The target is a PhnB-like domain-containing protein from Actinomycetes.

Target sequence: MTTKFNPYVVFWGNARQAMEFYQRVFGGTLTLTTYGELGRQHPDGADKIVHGVLDTDIGFTLMGADAPPEIAQTSSTNVALFVSGTDADTMHGYWKQLSDGGSVLDPLAKQDWGNEKGACKDGFGTSWLVEIVQPRS

Starting minibinder sequence: HDLSADELAEVRDLDRRHARLMRRFREAAAEAARNGASPNMKHVLPAAFFIGDIYEDTMRKLRRGEGDSAELRKHARIAVRILEDLARNNLPPS

Here is the predicted structure of the unmutated complex.
């Protein structure tokens, strides 16, 4: 299977701050290209991000941009991103960083089947599902 | 503008890459029109066409001798790199 799926997230002026935050959470190499670097204007400044790529240390790529105002009007559809793993300390660290400064929809809590699961929206408006998977015993 | 042989070769290469990438995105858009776009492709396709239009406008200026040739070629290189990133991360291998 060679098909890839990597999230693309739209922002409306704060893509740099958001992508730098995700770099702090997940690690990896962040590359940001501004509207100014393409000789283009954005009404909110040439320093807005036309294309951002975070190649995370955990094996996925997260892309994002500040949409042009004429395209990114009232769209509020957020992509919910699902992060799961077995290392409880790592997963709790992601949850704390993602949920801090945002809103918690479902607190990270142990489920009847043993896994921990939570849902939040971070301070940049991105929705997250975080799951800590218990090894089968 | 009077481009050097090396600069002309670069421009021709950028044009070939841009044309191939835009064919791939047009094919993806046709697939999305027939079968529905995935949530991710609803953002990726408009982004790709926006960058593609930037490239076309940049090359139009370059061919007309409008603006600074070196800056326009730089903008074209960046646009193609962005299209390549979008394709690599969101389209099947060619």

All structures here were computed, and each outcome came from comparing predictions rather than measurements.

## Mutant 1: A79L

Ala79, on binder helix 3, only grazed target Leu38. The binder carrying A79L was predicted to underperform the starting design, which remained the reference (the best design so far, on which each mutant was built). The mutant could not be placed reliably on the target. Leucine may have been too bulky for the space beside Leu38.

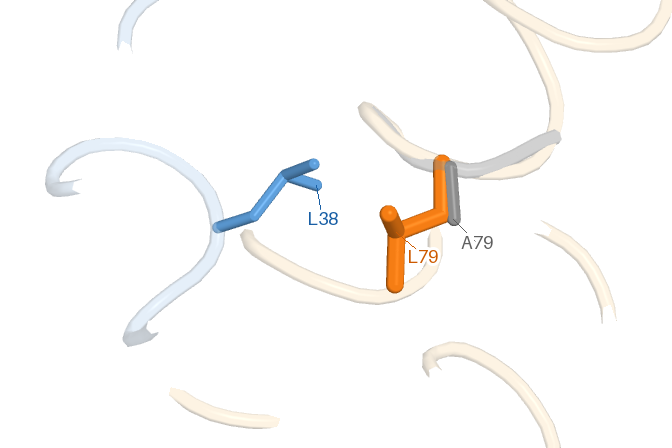
A79L laid onto the reference pose near target Leu38, with the old side chain gray, the new one orange and the target's residues blue. Each close-up shows one of several predicted models, with close polar atoms joined by dashes; the description keeps to bonds found in a majority of the models.

## Mutant 2: H75Y

His75, also on binder helix 3, rested against target Leu38. With H75Y, the reference was roughly matched in predicted binding, and histidine stayed. Tyrosine reached target Glu37 and Gly39 as well as Leu38, so touching more of this patch apparently added little.

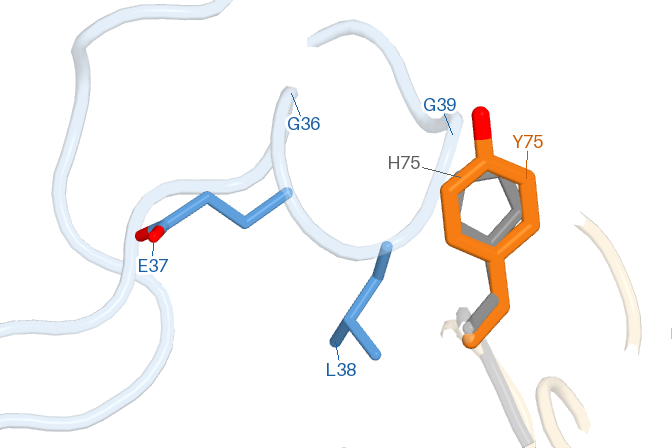
H75Y beside target Gly36, Glu37, Leu38 and Gly39.

## Mutant 3: N40M/I54Q

On binder helix 2, Asn40 lay against target Phe5 and Pro7 and hydrogen-bonded to the backbone of Asn6 and Tyr8. Binder Ile54 leaned on target Leu38 and Arg40. As a result of N40M/I54Q, predicted affinity decreased, and both changes were dropped. No dependable pose emerged. Methionine cannot reproduce the amide's hydrogen bonds and glutamine is more polar than isoleucine, so either could have hurt.

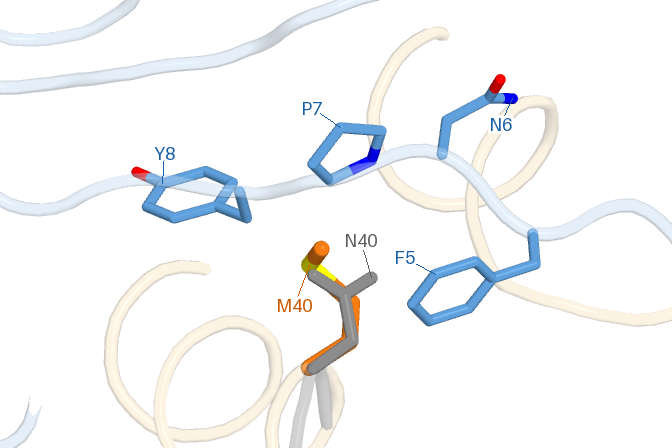
N40M overlaid on the reference pose, with target Phe5, Asn6, Pro7 and Tyr8.

## Mutant 4: H18F

His18, on binder helix 1, had no consistent contact with the target. The computed effect of H18F was that binding got neither clearly stronger nor weaker, and the reference stood. That would suit a position outside the interface, although the mutant's placement was uncertain.

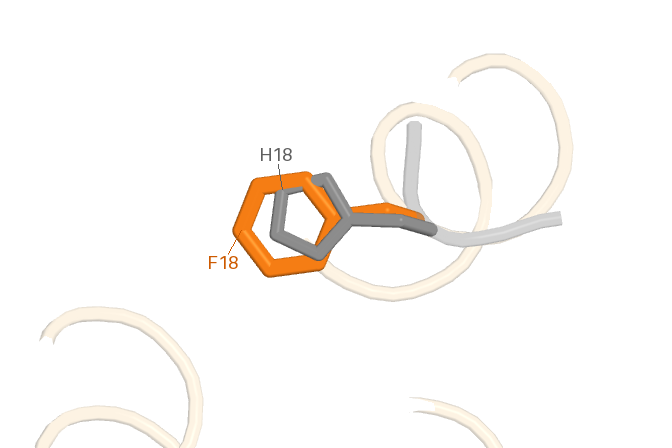
H18F, with no target residue near enough to draw.

## Mutant 5: I54E/I82S

Binder Ile54 touched target Leu38 and Arg40, while Ile82 on helix 3 met target Thr33 and His51. I54E/I82S seemed unfavorable to predicted binding and was not kept. The bound arrangement was unresolved. Glutamate might in principle pair with target Arg40, but removing two hydrophobic side chains probably cost more than such a pairing could return.

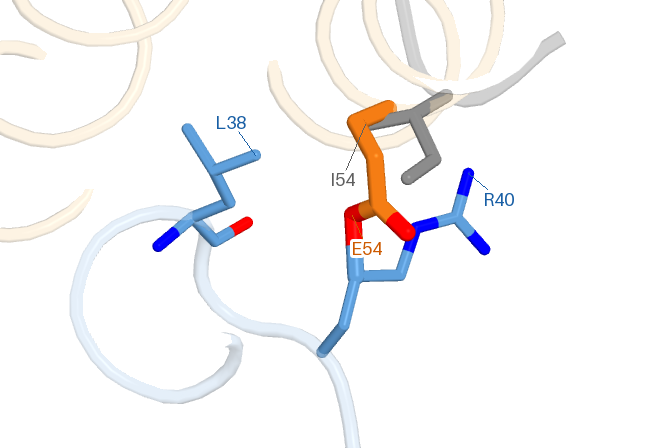
I54E next to target Leu38 and Arg40.

## Mutant 6: D85K

Asp85, on binder helix 3, hydrogen-bonded to target His51. With D85K in place, the binder was expected to bind worse, so aspartate stayed. There was no trustworthy pose to inspect. Aspartate can accept a hydrogen bond from histidine and charged lysine cannot, which plausibly explains the loss.

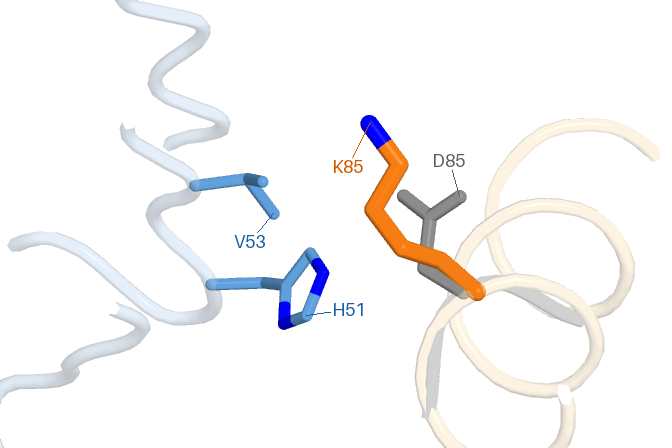
D85K superimposed on the reference pose, near target His51 and Val53.

## Mutant 7: I51W

Ile51, on binder helix 2, lightly brushed target Leu38 and Val50. The I51W binder fell short of the reference in modelled binding and was set aside. It had no well-defined position on the target. A light contact need not mean spare room, and the large indole may have crowded its neighbors.

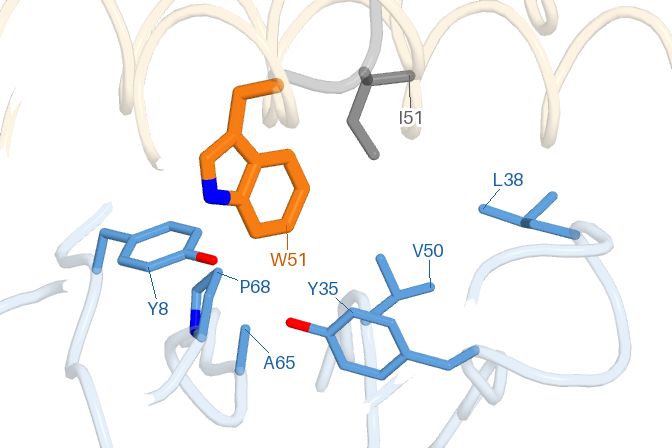
I51W among target Tyr8, Tyr35, Leu38, Val50 and Pro68.

## Mutant 8: A47E/I82K

Ala47, on binder helix 2, just reached target Tyr8, and binder Ile82 sat against target Thr33 and His51. Against A47E/I82K, the reference was predicted to be the better binder and was retained. The new contacts could not be established. Burying a charge is costly and could have been the problem at either position.

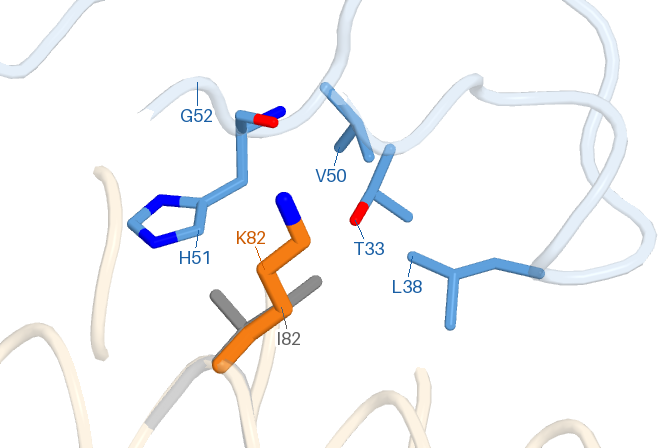
I82K laid onto the reference pose, with target Thr33, Leu38, Val50 and His51.

## Mutant 9: I54G/L86I

Binder Ile54 contacted target Leu38 and Arg40, and Leu86 on helix 3 nestled against target Tyr8 and His51. With I54G/L86I, computed affinity fell, and the pair was discarded. No convincing complex was obtained. Glycine removes a side chain and tends to loosen helices, while isoleucine branches closer to the backbone than leucine. Either might have spoiled the fit.

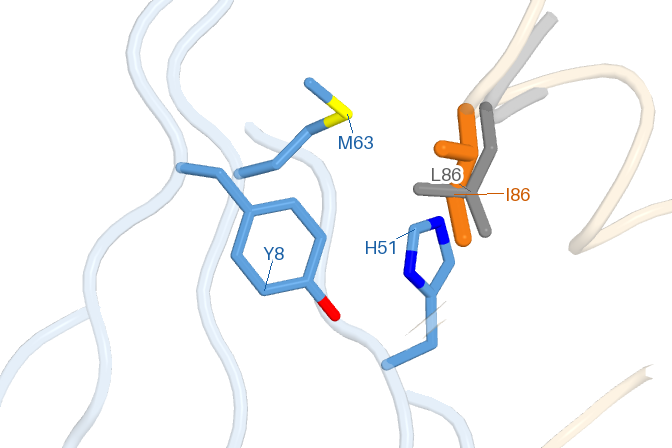
L86I beside target Tyr8, His51 and Met63.

## Mutant 10: D85A/N89D

On binder helix 3, Asp85 hydrogen-bonded to target His51, while Asn89 bonded to target Asn6 and touched Met63. The predicted effect of D85A/N89D was weaker binding, leaving the reference unchanged. The pose was uncertain. Alanine gives up a hydrogen-bond acceptor and aspartate lacks asparagine's donor, so both polar links may have suffered.

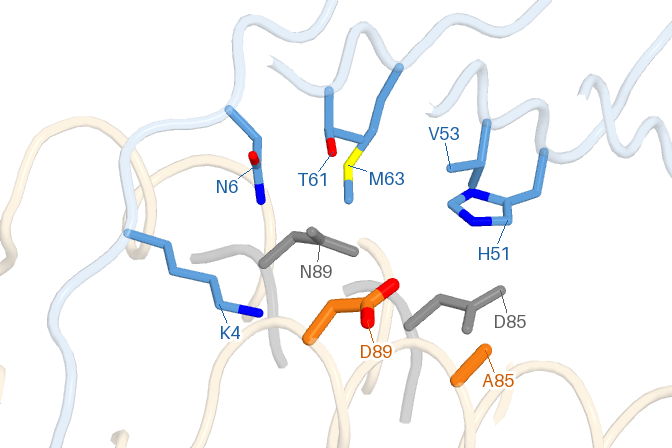
D85A/N89D with target Asn6, His51, Thr61 and Met63.

## Mutant 11: I51V/A79Q

Binder Ile51 and Ala79 both skimmed target Leu38, the former also reaching target Val50. I51V/A79Q appeared detrimental to modelled binding and was not carried forward. Its contacts could not be read reliably. As with A79L, extra bulk at position 79 was a possible cause, though trimming Ile51 could also have mattered.

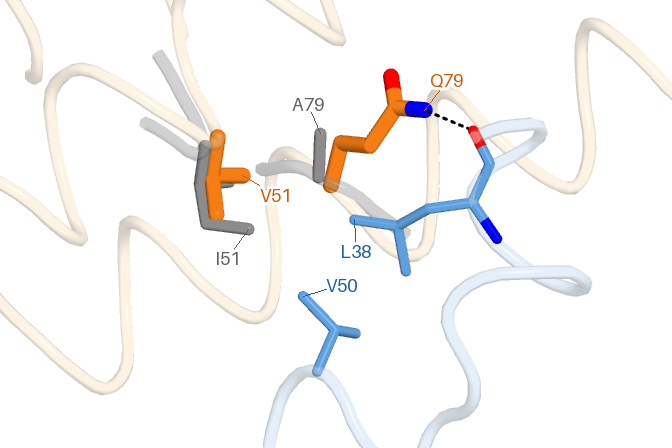
I51V/A79Q near target Leu38 and Val50.

## Mutant 12: I78F/D85T

On binder helix 3, Ile78 pressed against target Leu38, and Asp85 bonded to target His51. With I78F/D85T in place, the binder was predicted to bind less well, so neither change stayed. No clear binding mode emerged. Every mutant replacing Asp85 had lost ground, which suggests its bond mattered, but crowding by phenylalanine could not be excluded.

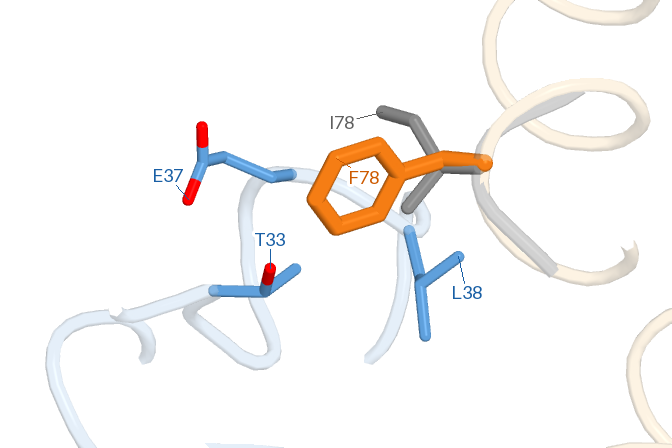
I78F overlaid on the reference pose, beside target Thr33, Glu37 and Leu38.

## Mutant 13: N40Q/I78V

Binder Asn40 bonded to the target backbone at Asn6 and Tyr8, and binder Ile78 touched target Leu38. The N40Q/I78V binder underperformed the reference in predicted binding and was dropped. It could not be positioned with confidence. Although both changes were conservative, glutamine may have overshot the backbone partners, or valine may have covered Leu38 less well.

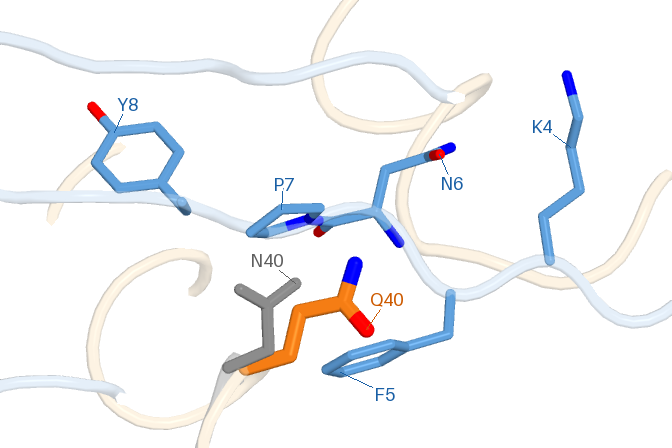
N40Q superimposed on the reference pose, along target Lys4 to Tyr8.

## Mutant 14: H43N/P46Q

On binder helix 2, His43 lay against target Tyr8 and Val10, while Pro46 had no stable target contact. With H43N/P46Q, the reference was far outperformed in predicted binding, and this mutant became the new reference.

Binder Asn43 kept both contacts and added a hydrogen bond to the backbone of target Tyr8. Binder Gln46 reached target Ile71, and on helix 3, Asn90 gained a bond to the backbone of target Asn6. A short amide probably suited the target's available backbone groups, and removing proline may have let helix 2 sit better. Neither change was tried alone, so the credit cannot be divided.

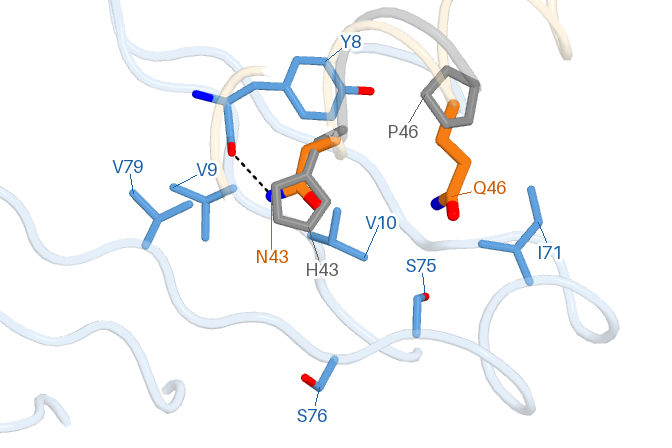
H43N/P46Q with target Tyr8, Val10, Ile71 and Val79.

## Mutant 15: N40A

In the new reference, binder Asn40 still bonded to the backbone of target Asn6 and Tyr8 and touched Pro7. As a result of N40A, predicted affinity dropped, so asparagine stayed. Alanine made only glancing contact with target Phe5, Tyr8 and Val79. This single change pointed to the amide's hydrogen bonds as important, in line with the paired mutants containing N40M and N40Q.

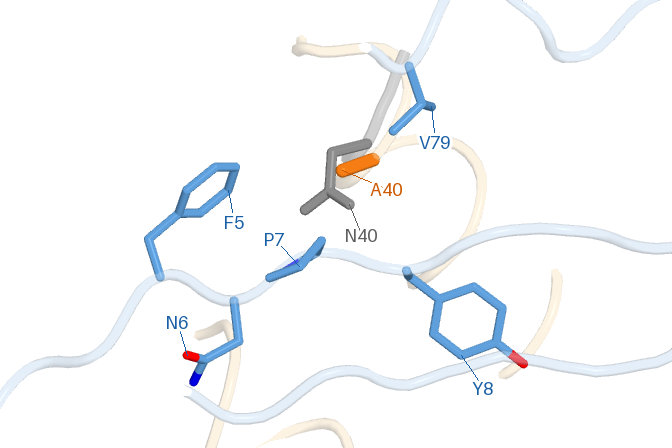
N40A among target Phe5, Asn6, Pro7, Tyr8 and Val79.

## Mutant 16: N89Q

Binder Asn89 held target Asn6 through both backbone-to-backbone and side-chain hydrogen bonding, and rested on target Thr61 and Met63. The expected effect of N89Q was weaker binding, and it was not adopted.

Glutamine still bonded to target Asn6 and touched Met63, but the backbone pairing and Thr61 contact disappeared, as did binder Asn90's bond. Elsewhere, binder Pro39, Asn40 and Asp57 gained packing against target Val79, Tyr8 and Arg40, respectively. The longer side chain probably nudged the end of helix 3 away from Asn6, outweighing those gains.

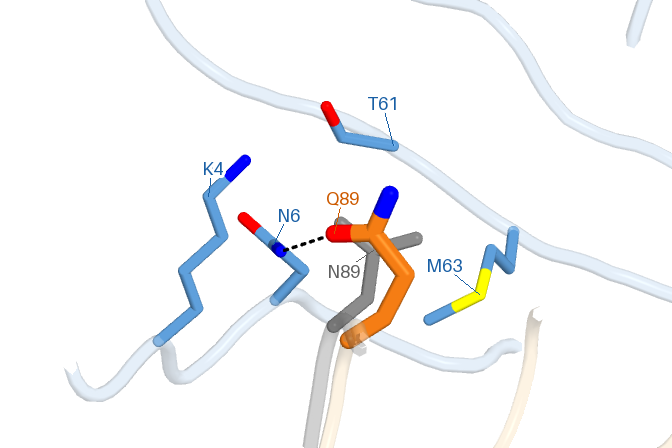
N89Q near target Lys4, Asn6, Thr61 and Met63.

## Mutant 17: P39A

Pro39, on binder helix 2, made marginal contact with target Asn78 and Val79. P39A seemed favorable to predicted binding and was added to the reference. Alanine settled against target Val79, perhaps because losing the rigid ring let this part of the helix fit the target loop more closely.

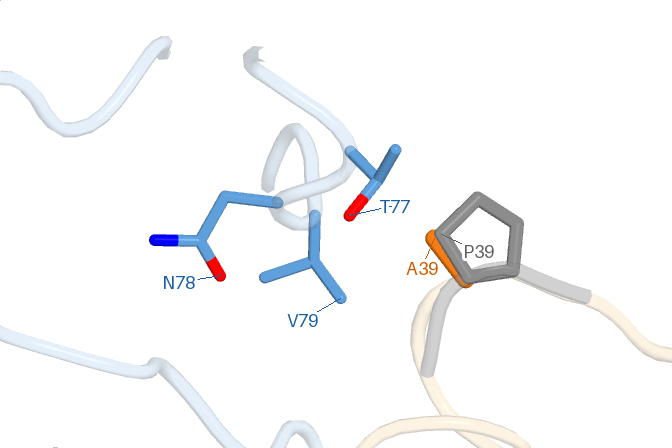
P39A beside target Thr77, Asn78 and Val79.

## What the target wants

The best design carried P39A/H43N/P46Q and was predicted to bind far better than the start, with a confidently modelled interface.

Final sequence: HDLSADELAEVRDLDRRHARLMRRFREAAAEAARNGASANMKNVLQAAFFIGDIYEDTMRKLRRGEGDSAELRKHARIAVRILEDLARNNLPPS

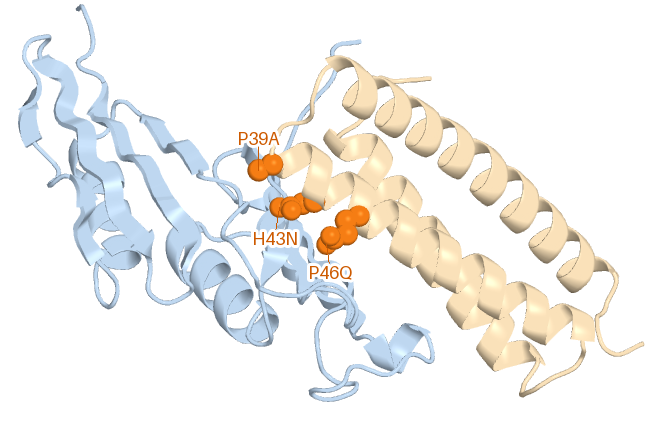
The final complex, with the target pale blue, the binder pale orange and the side chains changed by P39A/H43N/P46Q as orange spheres.

The predictions favored short amides along the target backbone at Asn6 and Tyr8, supplied by binder Asn40, Asn43, Asn89 and Asn90. Nearby, they favored a small Ala39 against target Val79 and, together with Asn43, Gln46 against target Ile71. Binder Asp85 provided an acceptor for target His51, and Asp57 formed a salt bridge with target Arg40, though its value was never tested.

Hydrophobic side chains carried most of the rest. Binder Val44, Ala47 and Leu86 met target Tyr8, Ile54 and Ile78 met target Leu38, Ile82 met target His51, and Phe50 met target Tyr35, Val50 and Pro68. Binder position 75 accepted histidine or tyrosine.

The predictions argued against removing the amide at binder position 40, lengthening it at 89, reversing the charge at 85, or adding bulk at 51 or 79. On evidence from paired changes only, they also disfavored polar or charged replacements at 47, 54 and 82.